Student: The target is an HPt domain-containing protein from Nitrososphaerota.

Target sequence: MSDEFIKIATNEINDDISQMERILESCINDETIKLNAEKFQKHTHKIKGLAPMMGKEELGSISALLDEIFKKFIQGEHFDGIFEVLLATIPAMKDSVMDAKYDLDSITNQVKNILSKQ

Starting binder: NKKEKRKELIDFMKEQFDKYFKNGPGSEELKKHFDKVIDGIKQGKSVDEIIDLFSDFYKEFKEIAKNNEEIDPEEVRKNFFGKALAMLLTM

The predicted pose of the binder on its target:
Amino acid sequence: MSDEFIKIATNEINDDISQMERILESCINDETIKLNAEKFQKHTHKIKGLAPMMGKEELGSISALLDEIFKKFIQGEHFDGIFEVLLATIPAMKDSVMDAKYDLDSITNQVKNILSKQ
Amino acid sequence: NKKEKRKELIDFMKEQFDKYFKNGPGSEELKKHFDKVIDGIKQGKSVDEIIDLFSDFYKEFKEIAKNNEEIDPEEVRKNFFGKALAMLLTM
């Protein structure tokens, strides 16, 4: 296992999460999340691809759920409560990159609930 | 030199594919995904596009590993997928 791979891939994922944090700073509600869905989706798509190969299966799973939400936003669907869920989810994603024991179960369930309610 | 780095990545992947997958469970399905990754690299697709192809390949590998206990999925993740991605991300 190459220490260089872990460092490089971790930096890539951290950059994507930081970009999502910046986008979220410009949002104030579910509608502003929807208006920025394409920007968010670019980053969730990348994290969804990279995280499992780094051994970060839970981060990969939550990124896939978010990616699905943003794809559906782009198609014109609505998701009530997504803004509040993202305020919790994006910082948890960031913490999970640096802490292999970080528990993402509660956050993952919140994101799943958003998708199931459509 | 991007052309040389692409060749190094392709050569590494071809050598390691034979080691880990060629005569093992699901080799034909894994070869289809492997070929898509190789073609994407040869065609000069973006790093993001190639990551997508790698991700599809890894998902198929995990499905095969799930049903074949003799496969060590962590060894393959670290030594095939992880090393190939390191080469890709440093191109």

Every structure and binding effect here is a computational prediction, not a measurement.

The first step mutates the binder with Ile51→Ala, Lys78→Arg and Phe81→Arg. Ile51 rests on target Lys46, Gly49 and Leu50, while Lys78 grazes target Met1 and Phe81 grazes target Met53. Does this give the target a stronger partner?

Tutor: No, a far weaker one is predicted, with no reliable placement on the target. Shrinking Ile51 and putting charge beside a methionine could both spoil hydrophobic packing. We keep the starting binder as the working design.

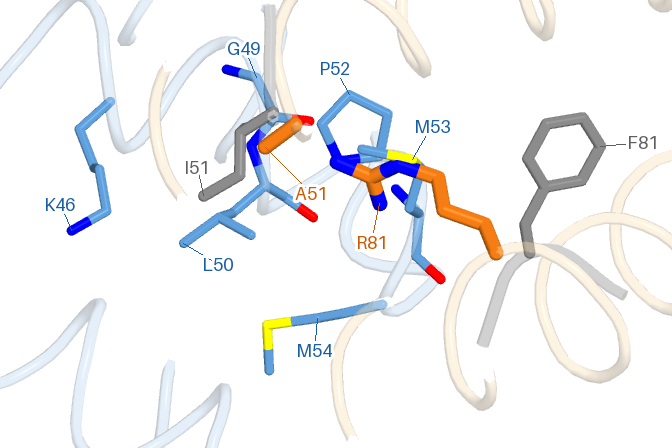
Ile51→Ala and Phe81→Arg, laid onto the earlier pose near target Leu50 and Met53, with old side chains gray, new ones orange and target residues blue. Throughout, dashed lines are the polar contacts of just the one model drawn; the description keeps to bonds found in a majority of the models.

Student: Do Ile51→Val, Arg77→Tyr and Lys83→Pro cost us binding? Besides those Ile51 contacts, Arg77 hydrogen-bonds to the backbone of target Met53 and Met54, and Lys83 brushes target Met1.

Tutor: Yes, much of the predicted binding is lost. Val51 reaches only target Leu50, and Pro83 meets target Phe5. Tyr77 lies against target Met1, Phe5 and Met53, keeping the bond to Met53 but not Met54. Either loss of contact may contribute.

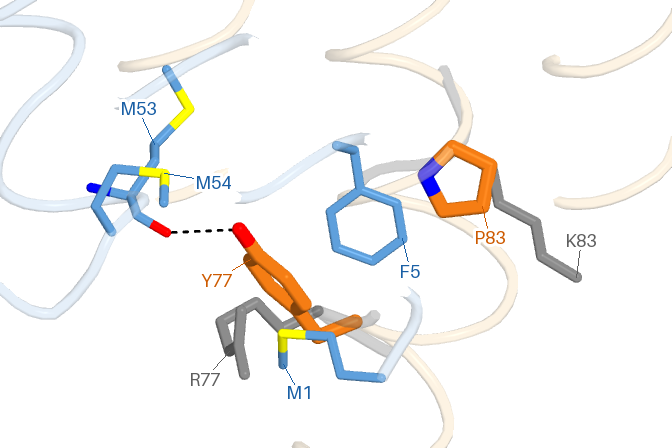
Arg77→Tyr and Lys83→Pro near target Met1, Phe5, Met53 and Met54, with the old binder laid onto the new pose.

Student: Gly82, in the binder's fourth helix, hardly reaches target Phe5. If I introduce Gly82→Val, does binding go down?

Tutor: No, computed binding goes up. Val82 nestles against target Phe5 and Met54, probably filling a hydrophobic gap that glycine leaves open. The working design now carries Val82.

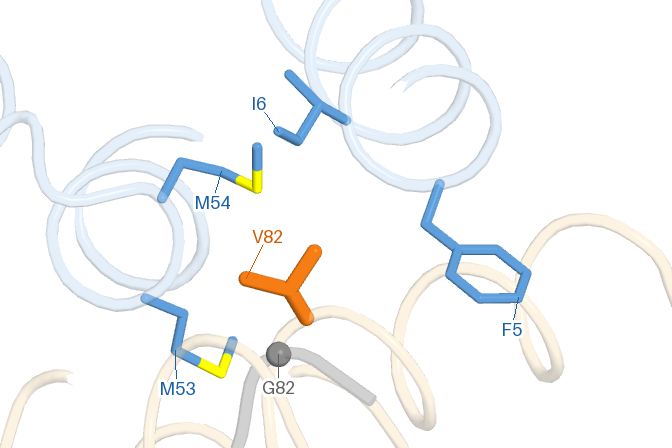
Gly82→Val beside target Phe5, Ile6, Met53 and Met54.

Student: In the third helix, Asp48 forms a salt bridge with target Lys46, Asp52 hydrogen-bonds to target His45, and Ser55 sits on target Gly49. Would Asp48→Glu, Asp52→Pro and Ser55→Pro loosen the grip?

Tutor: Yes, the modelled grip loosens. Pro55 still touches target Gly49, but Glu48 and Pro52 find no lasting partners. The lost polar contacts may matter, and prolines tend to distort a helix.

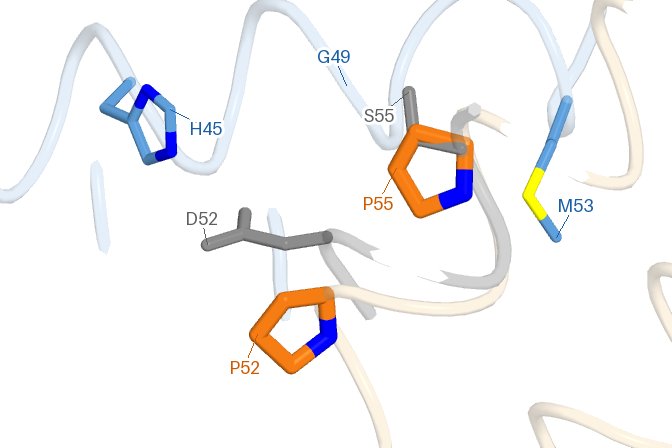
Ser55→Pro and Asp52→Pro opposite target His45, Gly49 and Met53.

Student: Arg77 has its backbone bonds and also leans on target Met53 and Gly55. Following Arg77→Leu alone, how does the binder compare with the working design?

Tutor: It is predicted to bind far worse. Leu77 only touches target Met53. Arginine probably caps the exposed carbonyls where that target helix ends, and a leucine side chain cannot donate hydrogen bonds.

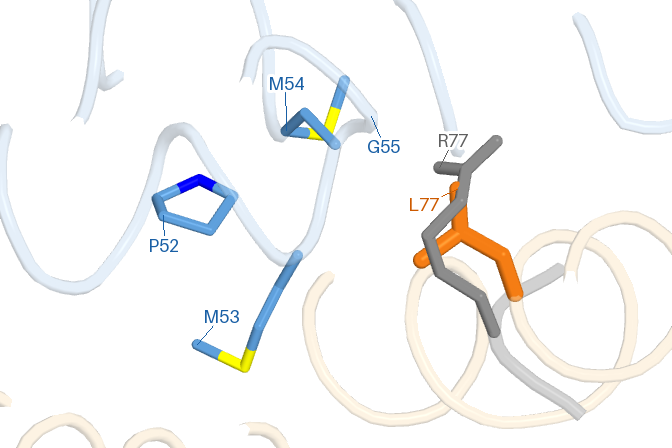
Arg77→Leu beside target Pro52, Met53, Met54 and Gly55.

Student: Do Asp48→Ile, Asp52→Thr and Leu89→Gln help or hurt? The aspartates pair with target Lys46 and His45, and Leu89 covers target Ile8, Ala9 and Glu12.

Tutor: They hurt predicted binding badly. Thr52 preserves the hydrogen bond, but Ile48 cannot form the salt bridge, and Gln89 contacts only target Glu12. Uncovering the hydrophobic Ile8 and Ala9 may be part of the cost.

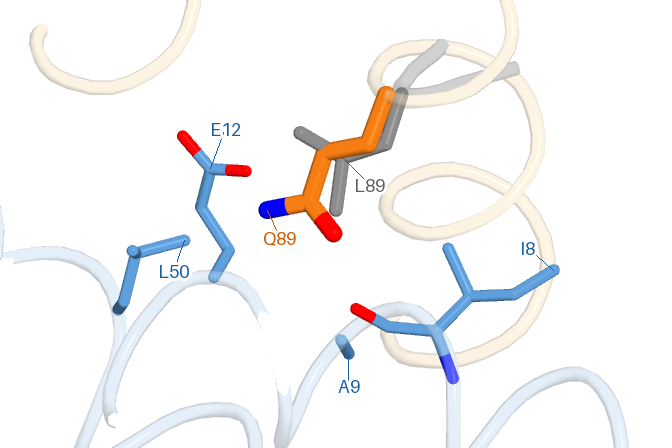
Leu89→Gln near target Ile8, Ala9, Glu12 and Leu50.

Student: Phe54 rests against target Met53. Could you check whether Phe54→Val makes a stronger partner?

Tutor: No, about an equivalent one in the predictions. Val54 still meets target Met53, so the ring seems dispensable. The working design retains Phe54.

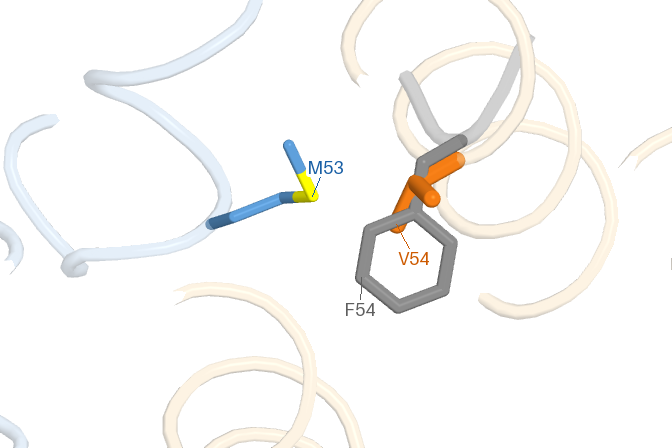
Phe54→Val next to target Met53.

Student: Is there a binding cost to Ile51→Leu, Phe81→Ile and Leu89→His? Ile51 now touches target Leu50, Phe81 skims target Met53, and Leu89 spans target Ile8, Ala9 and Glu12.

Tutor: Yes, a large predicted loss. Ile81 settles on target Met53, but Leu51 has no stable contact, His89 shifts to target Phe5 and Ile8, and binder Asp48 loses its salt bridge. Leucine's different branching or histidine's polarity could be unseating the binder.

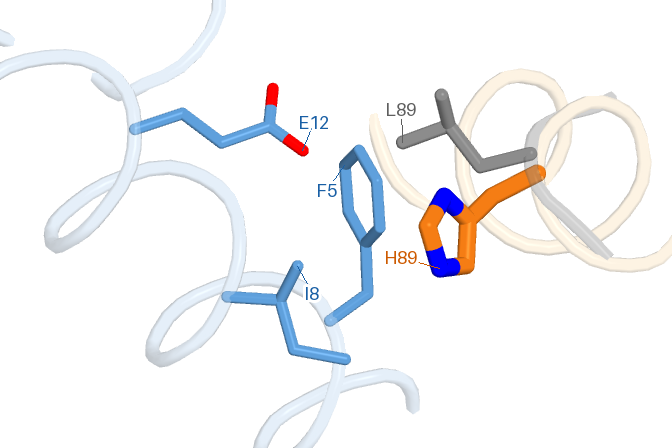
Leu89→His near target Phe5, Ile8 and Glu12, with the old binder laid onto the new pose.

Student: Phe54 and Tyr58 both touch target Met53, and Tyr58 also stacks on target Pro52 and hydrogen-bonds to its backbone. Leu85 lies on target Ala9 and Leu50. With Phe54→Trp, Tyr58→Leu and Leu85→Gln, does binding go down?

Tutor: Yes, predicted binding drops steeply, and no trustworthy complex emerges. Leucine lacks tyrosine's hydroxyl, glutamine is polar for so greasy a site, and tryptophan adds bulk, but their effects cannot be separated.

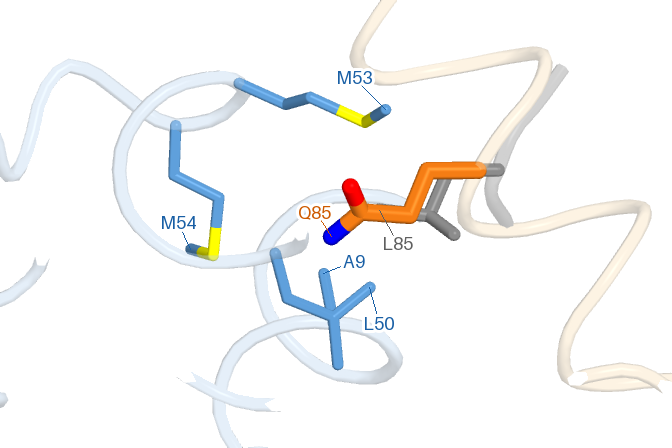
Leu85→Gln with target Ala9, Leu50, Met53 and Met54.

Student: Ser55 sits against target Gly49. If the Ser55→Lys variant were made, would it lose grip?

Tutor: Yes, its grip is expected to loosen greatly. Lys55 keeps that contact but brings its positive charge near target Lys48. Repulsion is a likely cause, and the close approach to glycine may leave little room for a long side chain.

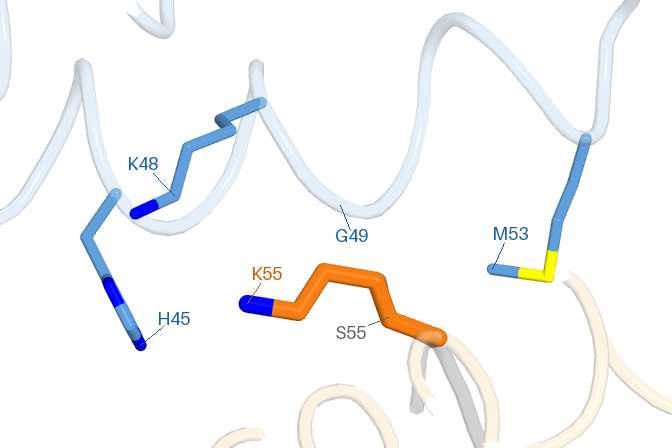
Ser55→Lys among target His45, Lys48, Gly49 and Met53.

Student: Asp48 pairs with target Lys46, Val82 touches target Phe5 and Met54, and Ala86 touches target Phe5 and Ile8. How does the binder compare after Asp48→Glu, Val82→Asn and Ala86→Lys?

Tutor: Its computed binding is much worse. Lys86 gains a salt bridge to target Glu4, but Glu48 only grazes target Lys46. Both Asn82 and Arg77 let go of target Met54. The new charge pair apparently cannot repay those losses.

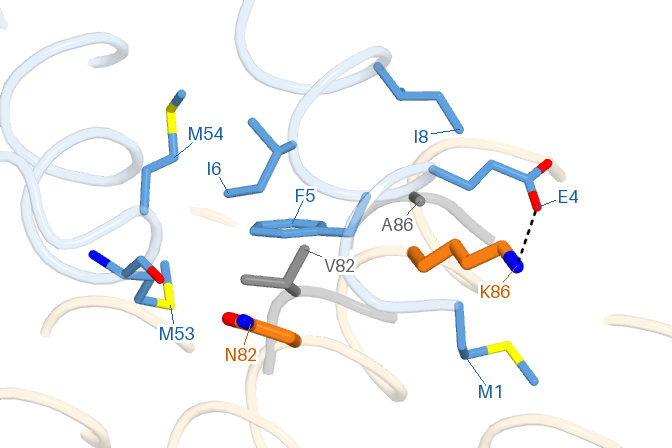
Ala86→Lys and Val82→Asn near target Glu4, Phe5, Ile8 and Met54.

Student: Leu85 contacts target Ala9 and Leu50. Does Leu85→Tyr help or hurt?

Tutor: It hurts greatly in the model. Tyr85 has the same partners, although binder Leu89 slips off target Ala9. The contacts hardly explain so large a drop; perhaps the ring and its hydroxyl fit poorly between the helices.

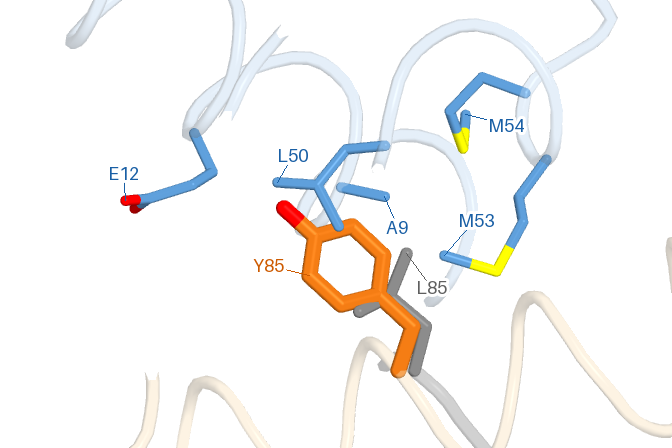
Leu85→Tyr among target Ala9, Glu12, Leu50, Met53 and Met54.

Student: Ile51 touches target Leu50, Arg77 bonds to the backbone of target Met53 and Met54, and Lys83 now rests on target Phe5. Do Ile51→Gln, Arg77→Trp and Lys83→Phe give a stronger partner?

Tutor: No, a much weaker one is predicted, without a dependable binding arrangement. Tryptophan is unlikely to reproduce arginine's hydrogen bonding, though the other mutations may share the blame.

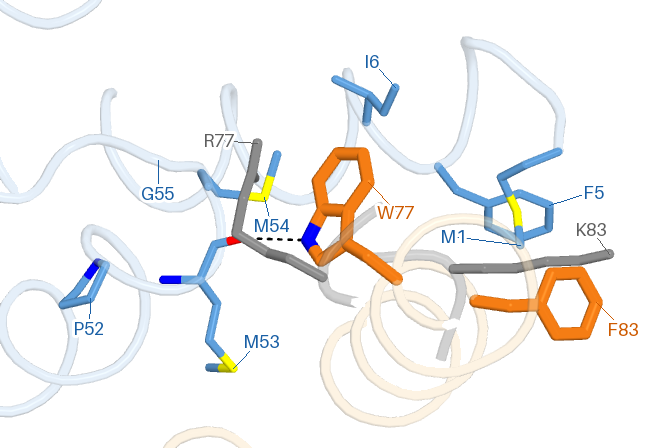
Arg77→Trp and Lys83→Phe near target Phe5, Met53, Met54 and Gly55.

Student: Tyr58 holds target Pro52 and Met53, Lys62 forms a salt bridge with target Glu57, and Val82 meets target Phe5 and Met54. Do Tyr58→Thr, Lys62→His and Val82→Trp cost us anything?

Tutor: Yes, predicted binding falls sharply. Thr58 retains only target Met53, and His62 loses the salt bridge. Trp82 reaches target Ile6 and Met54 and bonds to the Met53 backbone, while binder Arg77 loses its backbone bonds, possibly displaced by the bulky ring.

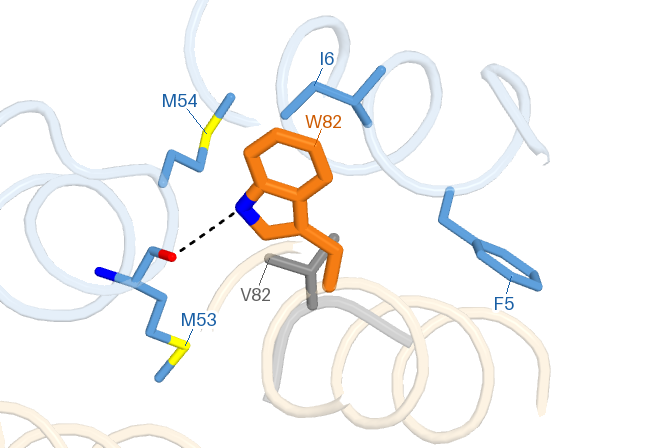
Val82→Trp beside target Phe5, Ile6, Met53 and Met54.

Student: Phe54 touches target Met53, Lys83 touches target Phe5, and Leu89 covers target Ile8, Ala9 and Glu12. If I introduce Phe54→Leu, Lys83→Pro and Leu89→Phe, does binding go down?

Tutor: No, modelled binding goes up, and all three join the working design. Leu54 and Pro83 keep their predecessors' partners, while Phe89 adds target Leu50 to those of leucine. Broader hydrophobic cover is a plausible reason, but no single mutation can take the credit.

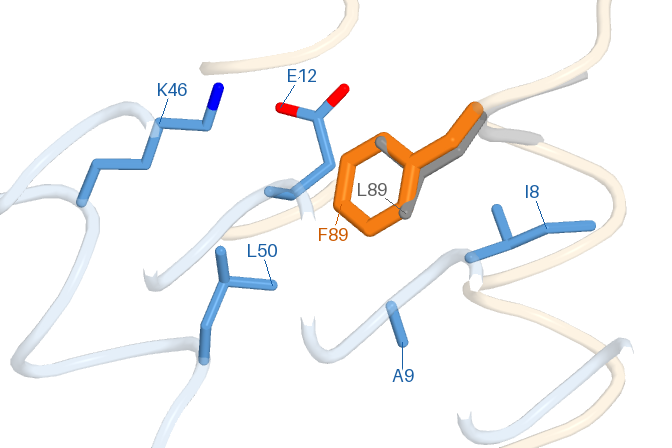
Leu89→Phe with target Ile8, Ala9, Glu12, Lys46 and Leu50.

Student: Leu85 now lies on target Leu50, Met53 and Met54, Ala86 on target Phe5 and Ile8, and Phe89 on target Ile8, Ala9, Glu12 and Leu50. Would Leu85→Phe, Ala86→Val and Phe89→His loosen the grip?

Tutor: Yes, the predicted grip is far looser. Val86 adds target Ala9 and Phe85 spreads toward target Lys46 and Gly49, but His89 touches only Lys46, and binder Ile51 leaves target Leu50. The larger residues may crowd the interface while histidine abandons the hydrophobic patch.

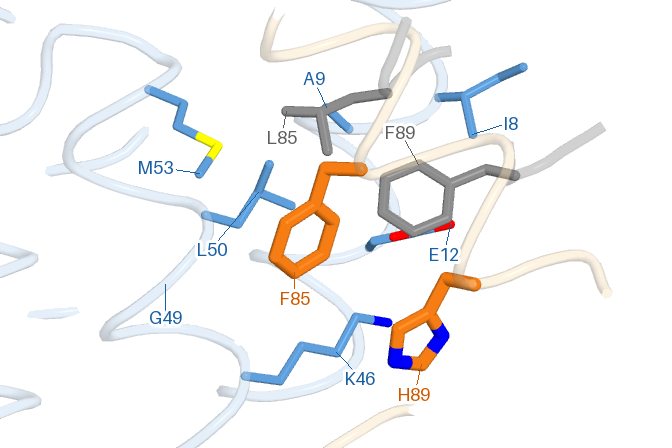
Leu85→Phe and Phe89→His near target Ile8, Ala9, Lys46, Leu50 and Met53.

Student: Which design comes out best overall?

Tutor: The one carrying Phe54→Leu, Gly82→Val, Lys83→Pro and Leu89→Phe. It is predicted to bind far better than the start, with a confidently modelled interface.

Final binder: NKKEKRKELIDFMKEQFDKYFKNGPGSEELKKHFDKVIDGIKQGKSVDEIIDLLSDFYKEFKEIAKNNEEIDPEEVRKNFFVPALAMLFTM

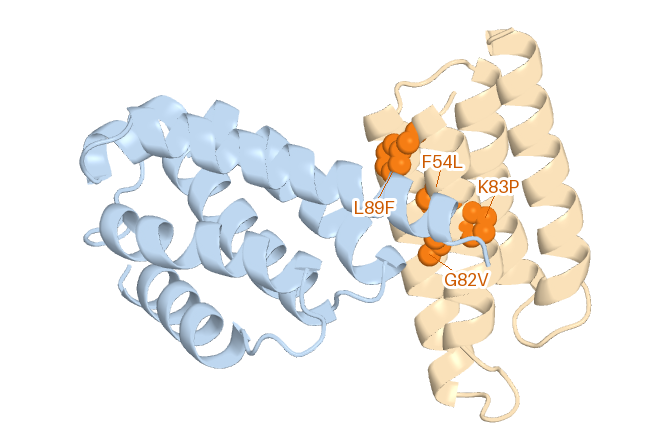
The whole final complex, with the target pale blue, the binder pale orange and side chains that differ from the start as orange spheres.

Student: So what does this target want from a binder?

Tutor: The predictions favor well-fitted hydrophobic side chains over target Phe5, Ile8, Ala9, Leu50, Met53 and Met54. On the binder, that means a compact valine at 82, leucine at 85, and leucine or phenylalanine at 89, supported by Ile51 and Ala86. Position 54 accepts several hydrophobic sizes.

Around that core, they favor Arg77 bonding to the backbone of target Met53 and Met54, and a small residue such as Ser55 facing target Gly49. The best design also keeps Tyr58 on target Pro52, Asp52 with target His45 and Lys62 with target Glu57, though none of these is tested alone.

They argue against replacing Arg77, putting positive charge near target Lys48, and placing tyrosine at 85. More tentatively, since the evidence comes from combined mutations, they disfavor polar residues at 82, 85 or 89, tryptophan at 82, and prolines within the third helix.